A nanobody against a thioredoxin-like fold protein

An aspartate on an exposed helix sat at the middle of this site, with a phenylalanine and a methionine to one side and lysines to the other. The target was a thioredoxin-like fold domain-containing protein from Bacillota, and the binder was a nanobody.

Target sequence: MARHVKMMVLDGCPHCRHAFELMDELKKEHPEYNQVDVEVIEENREAGKTQGYDYWYVPTFFVDDVKVHEGVPTKDKVERVFTEALK

Starting nanobody: EVQLVESGGGLVQPGGSLRLSCAASGFTLDDYYTYWVRQAPGKGLEWVSEISRYSSHTKYPQSVRGRFTISRDNAKNTLYLQMNSLRPEDTAVYYCAKGPDPDYEFGAPVDWLVRGQGTLVTVSS

Predicted complex (target, then binder):
Amino acid sequence: MARHVKMMVLDGCPHCRHAFELMDELKKEHPEYNQVDVEVIEENREAGKTQGYDYWYVPTFFVDDVKVHEGVPTKDKVERVFTEALK
Amino acid sequence: EVQLVESGGGLVQPGGSLRLSCAASGFTLDDYYTYWVRQAPGKGLEWVSEISRYSSHTKYPQSVRGRFTISRDNAKNTLYLQMNSLRPEDTAVYYCAKGPDPDYEFGAPVDWLVRGQGTLVTVSS
């Protein structure tokens, strides 16, 4: 019963690629994180899905529409997205 | 030793759906990025989808985006491709493939990937 996560990205963004790698690492280490559904929204192809969300940098994560992380990812910050989703 | 066996292909009408499966043996699937590739009659190999080791990142070319979904079940050592809204141009032999070892930098051409024998999908009215 994980809360819904939205991740705003741009294709070709190195920080977004790093975030994806951190997410896989975390899922390997913590199998329970695999139940978290992360809807990846590419800002250029899916601009309509970004309407109403207040953010400036990518990647940005929202858990049930509340911003949890924006900008350069670290393992701790990305892990917080998963732990917030599992509350 | 290393084997990939595709299944689930067949004849389907335009607009229909099929679910392809790929059973892996002789290695642990979760160590590798995995792919679906296809080859239409008289054409070269085309990447259809890519999925990361634990499913955090998927990629699709525009020709299939929104219609095809790659997934994996690492516990069952199995890769899937759900194909919806099929079109005649999707007619091809579909292969699952595992990525190269993550050691040396260059992405291999699709014909260097370890892949199975393929499963034929025919979309015809």

All structures and binding outcomes here were computed, and none was measured. Numbering runs sequentially along each chain, not by an antibody scheme.

That aspartate, target D24, faced the binder's CDR2, hydrogen bonding with the S52 and S56 side chains and the backbone of R53, Y54 and S56. Binder H57 rested on target F20, and framework R65 lay against target R45 despite their like charges. This design was the first reference, meaning the best so far, on which each variant was built.

The first mutation was S56T. The serine packed against target M23 and hydrogen bonded with D24 and K27. The modeled complex suggested looser binding than the reference. No reliable pose emerged, but threonine keeps the hydroxyl, so its extra methyl may have crowded the helix.

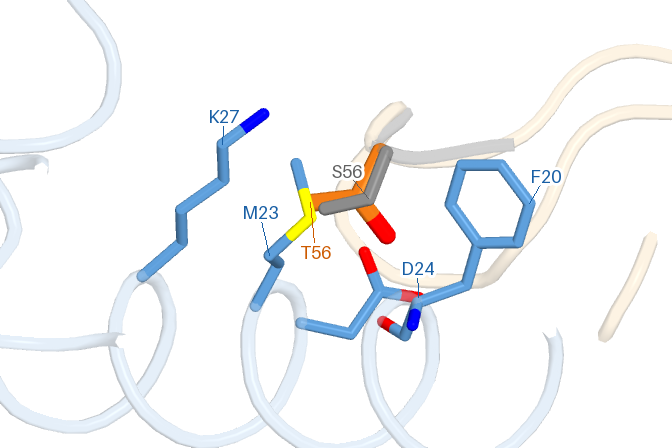
S56T overlaid on the earlier pose near target F20, M23, D24 and K27, with the old side chain gray, the new one orange and target residues blue. Only one of the repeated predictions is pictured each time, with dashes for its possible hydrogen bonds; the text goes by what most predictions agree on, which may be fewer bonds.

Next came Y54Q with S56N, changing that serine and a tyrosine that lay across target D24, K27 and K28. The pair decreased predicted affinity. The binder could not be placed with confidence, and either the lost ring or the larger residue at 56 could have been responsible.

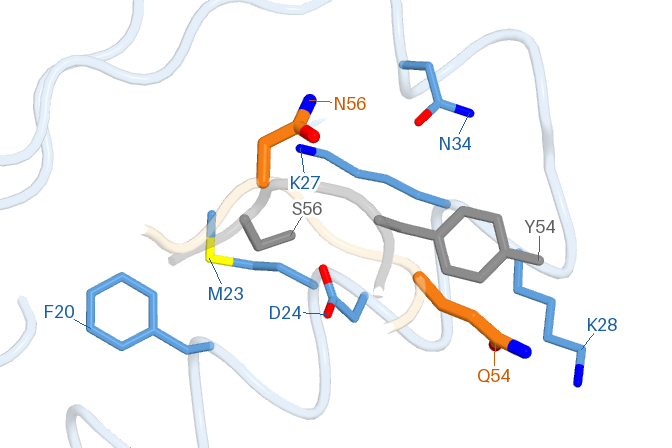
Y54Q and S56N on the earlier pose, with target F20, M23, D24, K27, K28 and N34.

H57I replaced the ring resting on target F20 with a branched aliphatic group. On this prediction, binding would be weaker. The pose was uncertain, though a flat ring may suit F20 better than hydrophobic bulk alone.

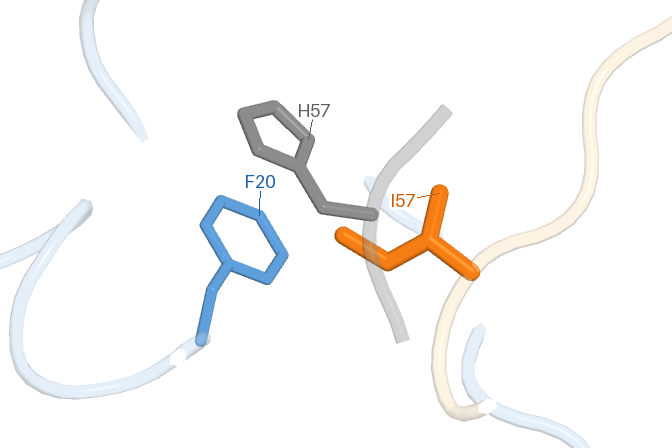
H57I beside target F20.

Y54E with H57W altered the residues lying on the target's lysines and on F20. Together they were predicted to hinder binding. With no dependable pose, I could only infer that a negative charge and a larger ring failed to replace the original fit.

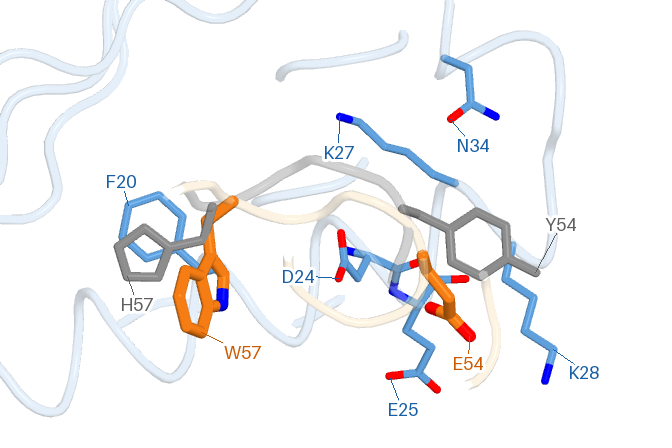
H57W and Y54E on the earlier pose, with target F20, D24, E25, K27, K28 and N34.

In CDR3, D103G and F106E changed residues with no steady hold on the target. The computed call was improved binding, and this variant became the reference. Neither new residue made a steady contact, so the contacts left the gain unexplained.

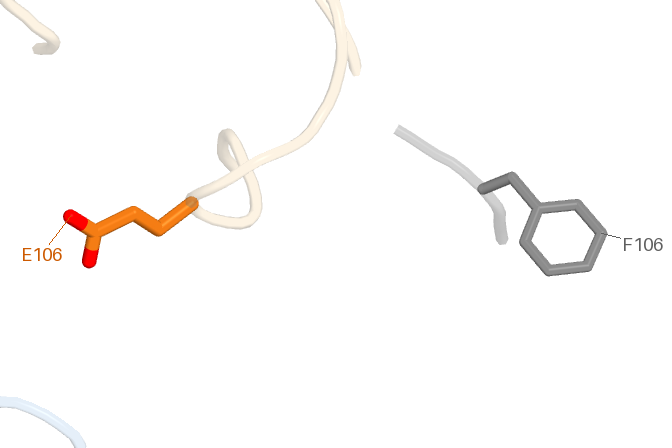
F106E, with the old binder laid onto the new pose and no target residue close enough to draw.

S52W put an indole in place of a serine hydrogen bonded to target D24. It seemed to hurt predicted binding badly. No convincing pose remained, and tryptophan was probably too large to take over the serine's bond.

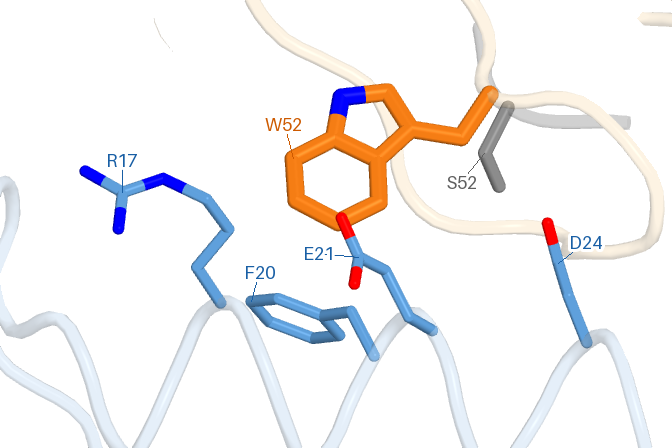
S52W on the earlier pose, with target R17, F20, E21 and D24.

S52R swapped the same D24 partner for arginine. The model suggested far looser binding than the reference. Arginine can pair with aspartate, but no pose was trustworthy, and size may have mattered more here than charge.

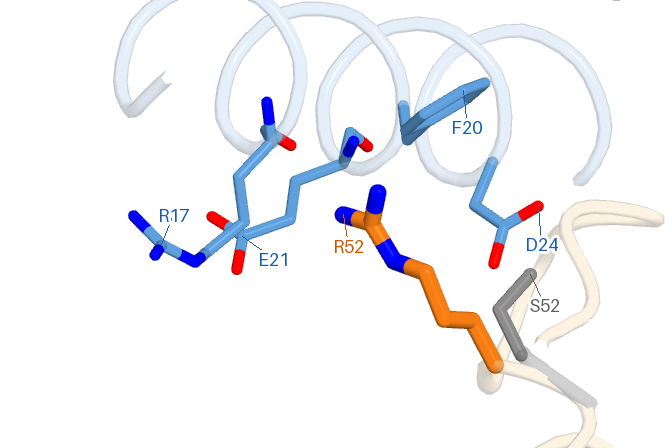
S52R on the earlier pose, with target R17, F20, E21 and D24.

L29F changed a CDR1 leucine that had no steady target contact. It increased predicted affinity and was carried forward. The phenylalanine also stayed off the target, but binder Y33 now packed and hydrogen bonded with target E21, and binder R53 formed a salt bridge to that glutamate. The ring may have acted indirectly, by adjusting how the loops sat.

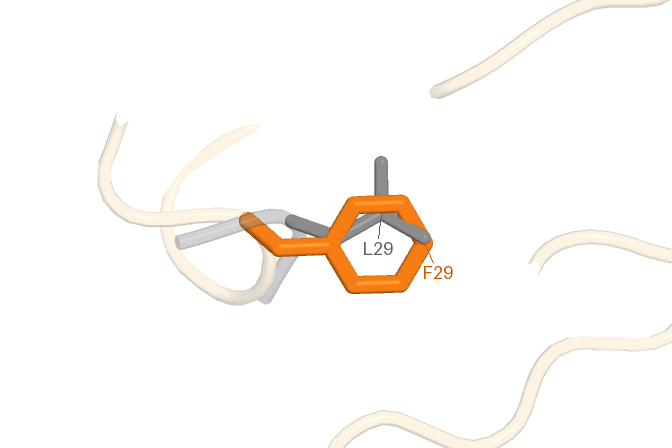
L29F, with no target residue close enough to draw.

Y33K with R53N changed both of those E21 partners, of which R53 also touched target D24. On this prediction, binding would be much weaker. The pose was unresolved. Losing the tyrosine's packing and the arginine's salt bridge was a plausible cause, though their shares could not be separated.

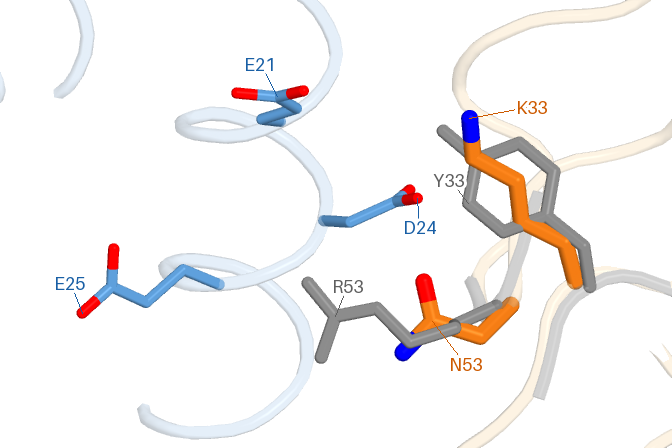
R53N and Y33K near target E21, D24 and E25.

S52N with S56T replaced both serines bonded to target D24. The combination greatly hindered modeled binding. No reliable pose was found, and since both replacements can hydrogen bond, polarity alone was apparently insufficient.

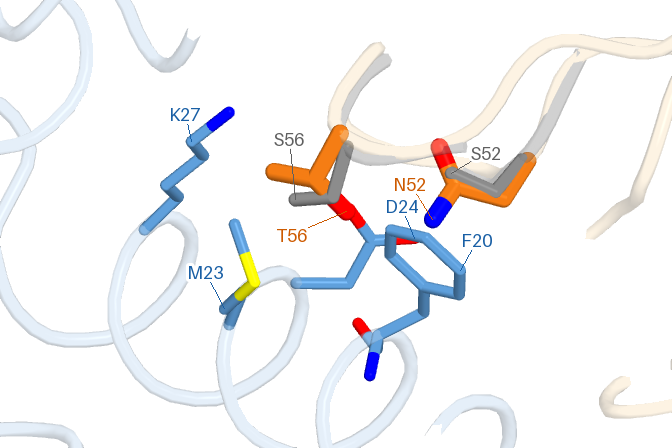
S56T and S52N on the earlier pose, with target F20, M23, D24 and K27.

F29L with S56D restored the leucine away from the interface and put an acid at the serine bonded to target D24 and K27. The computed call was greatly weakened binding. The binder had no settled placement. Repulsion from D24 may have compounded the loss of F29.

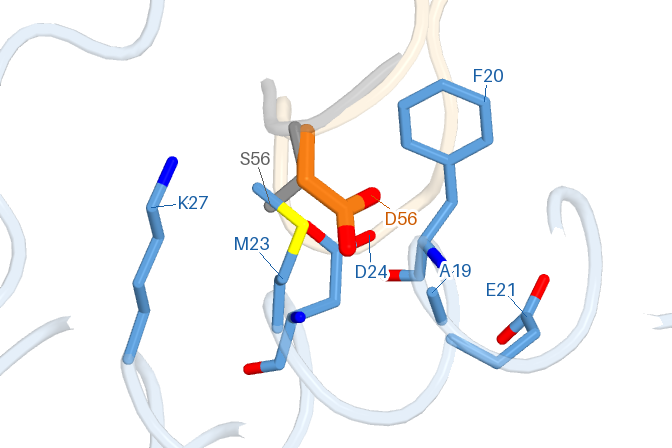
S56D on the earlier pose, with target A19, F20, E21, M23, D24 and K27.

The same S56D was then paired with P100R, at a CDR3 proline lacking steady target contact. This seemed to hurt predicted binding severely. Again the pose was uncertain. The shared aspartate was the natural suspect, although it was never tried alone.

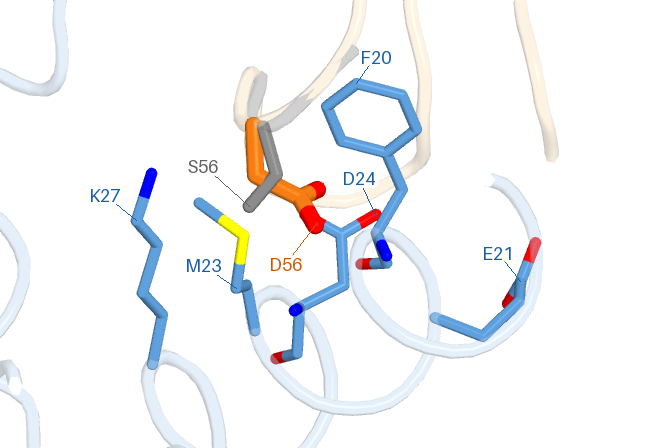
S56D on the earlier pose, with target F20, E21, M23, D24 and K27.

S55K with E106Y changed a serine that grazed target D24 and K27, and a glutamate that by now brushed target R17. The modeled complex suggested much looser binding. There was no dependable pose, but adding a positive charge near K27 and removing a negative one near R17 could both have been unfavorable.

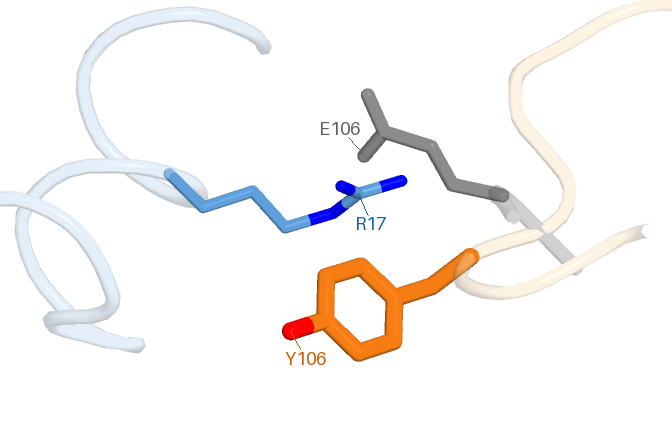
E106Y beside target R17.

S56N then came alone, at the serine tucked against target M23, D24 and K27. It sharply decreased predicted affinity. No pose could be trusted, but like threonine and aspartate, asparagine is larger than serine, which pointed to limited room.

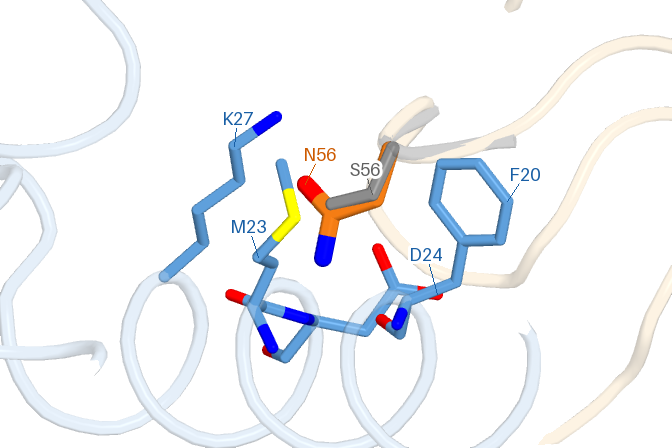
S56N on the earlier pose, with target F20, M23, D24 and K27.

S55H with W112A changed the serine skimming target D24 and K27, and a CDR3 tryptophan without steady contact. On this prediction, binding would be stronger, and both mutations entered the reference. H55 packed against target K27 and hydrogen bonded with N34, while binder R53 lost its packing on D24. Histidine's longer reach offered a likely reason, but W112A may also have contributed.

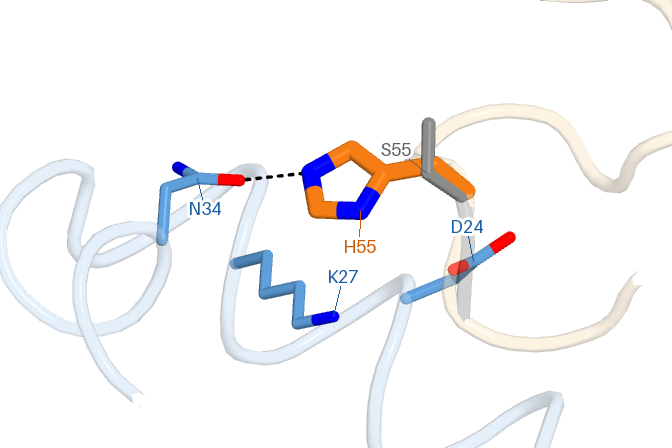
S55H near target D24, K27 and N34.

E106R reversed the charge of a glutamate that now lay against target R17. For this binder, it strongly hindered predicted binding. No clear pose emerged. Repulsion between arginines was a reasonable inference, consistent with the phenylalanine and tyrosine designs also trailing their glutamate counterparts.

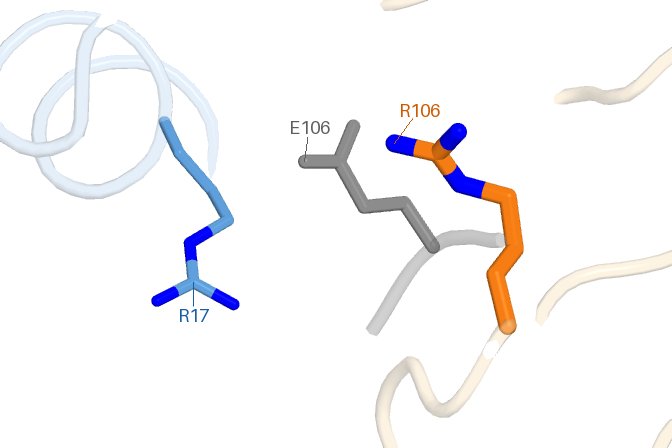
E106R on the earlier pose, with target R17.

D31E with H57G lengthened a CDR1 acid that just reached target K28 and removed the ring on target F20. The computed call was weakened binding relative to the reference. E31 made no steady contact, and G57 only grazed F20, which binder S56 now packed against. The missing ring probably mattered, as H57I had suggested.

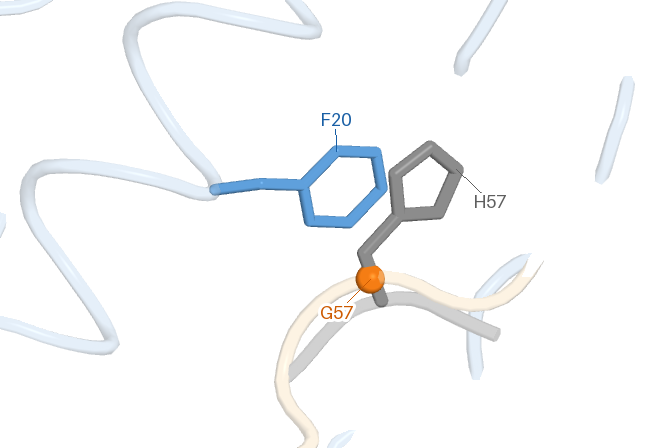
H57G beside target F20.

The best design overall therefore carried L29F, S55H, D103G, F106E and W112A. It was predicted to bind far better than the start, with moderate confidence in its modeled interface.

Final nanobody: EVQLVESGGGLVQPGGSLRLSCAASGFTFDDYYTYWVRQAPGKGLEWVSEISRYHSHTKYPQSVRGRFTISRDNAKNTLYLQMNSLRPEDTAVYYCAKGPDPGYEEGAPVDALVRGQGTLVTVSS

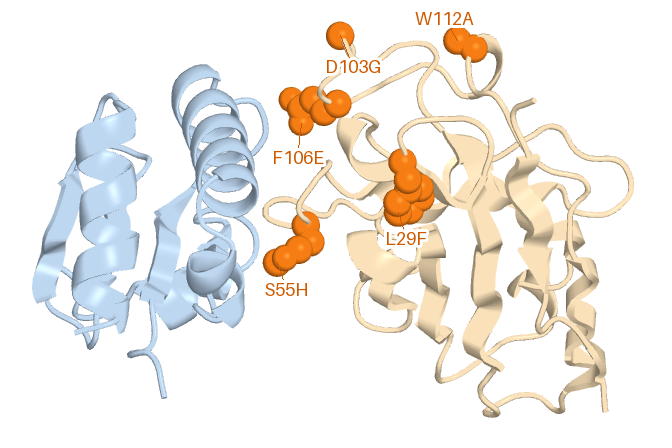
The whole final complex, with the target pale blue, the binder pale orange and side chains that differ from the start as orange spheres.

What the predictions favored was a CDR2 fitted closely around target D24, using the backbone of R53, Y54 and S56 and small serines at 52 and 56. Around that core they favored rings: Y54 across target D24, K27 and K28, H57 on F20, and probably H55 reaching K27 and N34. Farther out, they preferred glutamate at binder 106 beside target R17 and phenylalanine at binder 29, although the E21 contacts that arrived with F29 were not steady in the final complex. The things to avoid were extra bulk at 52 or 56, an acid beside target D24, loss of the histidine at 57, and a positive charge facing target R17.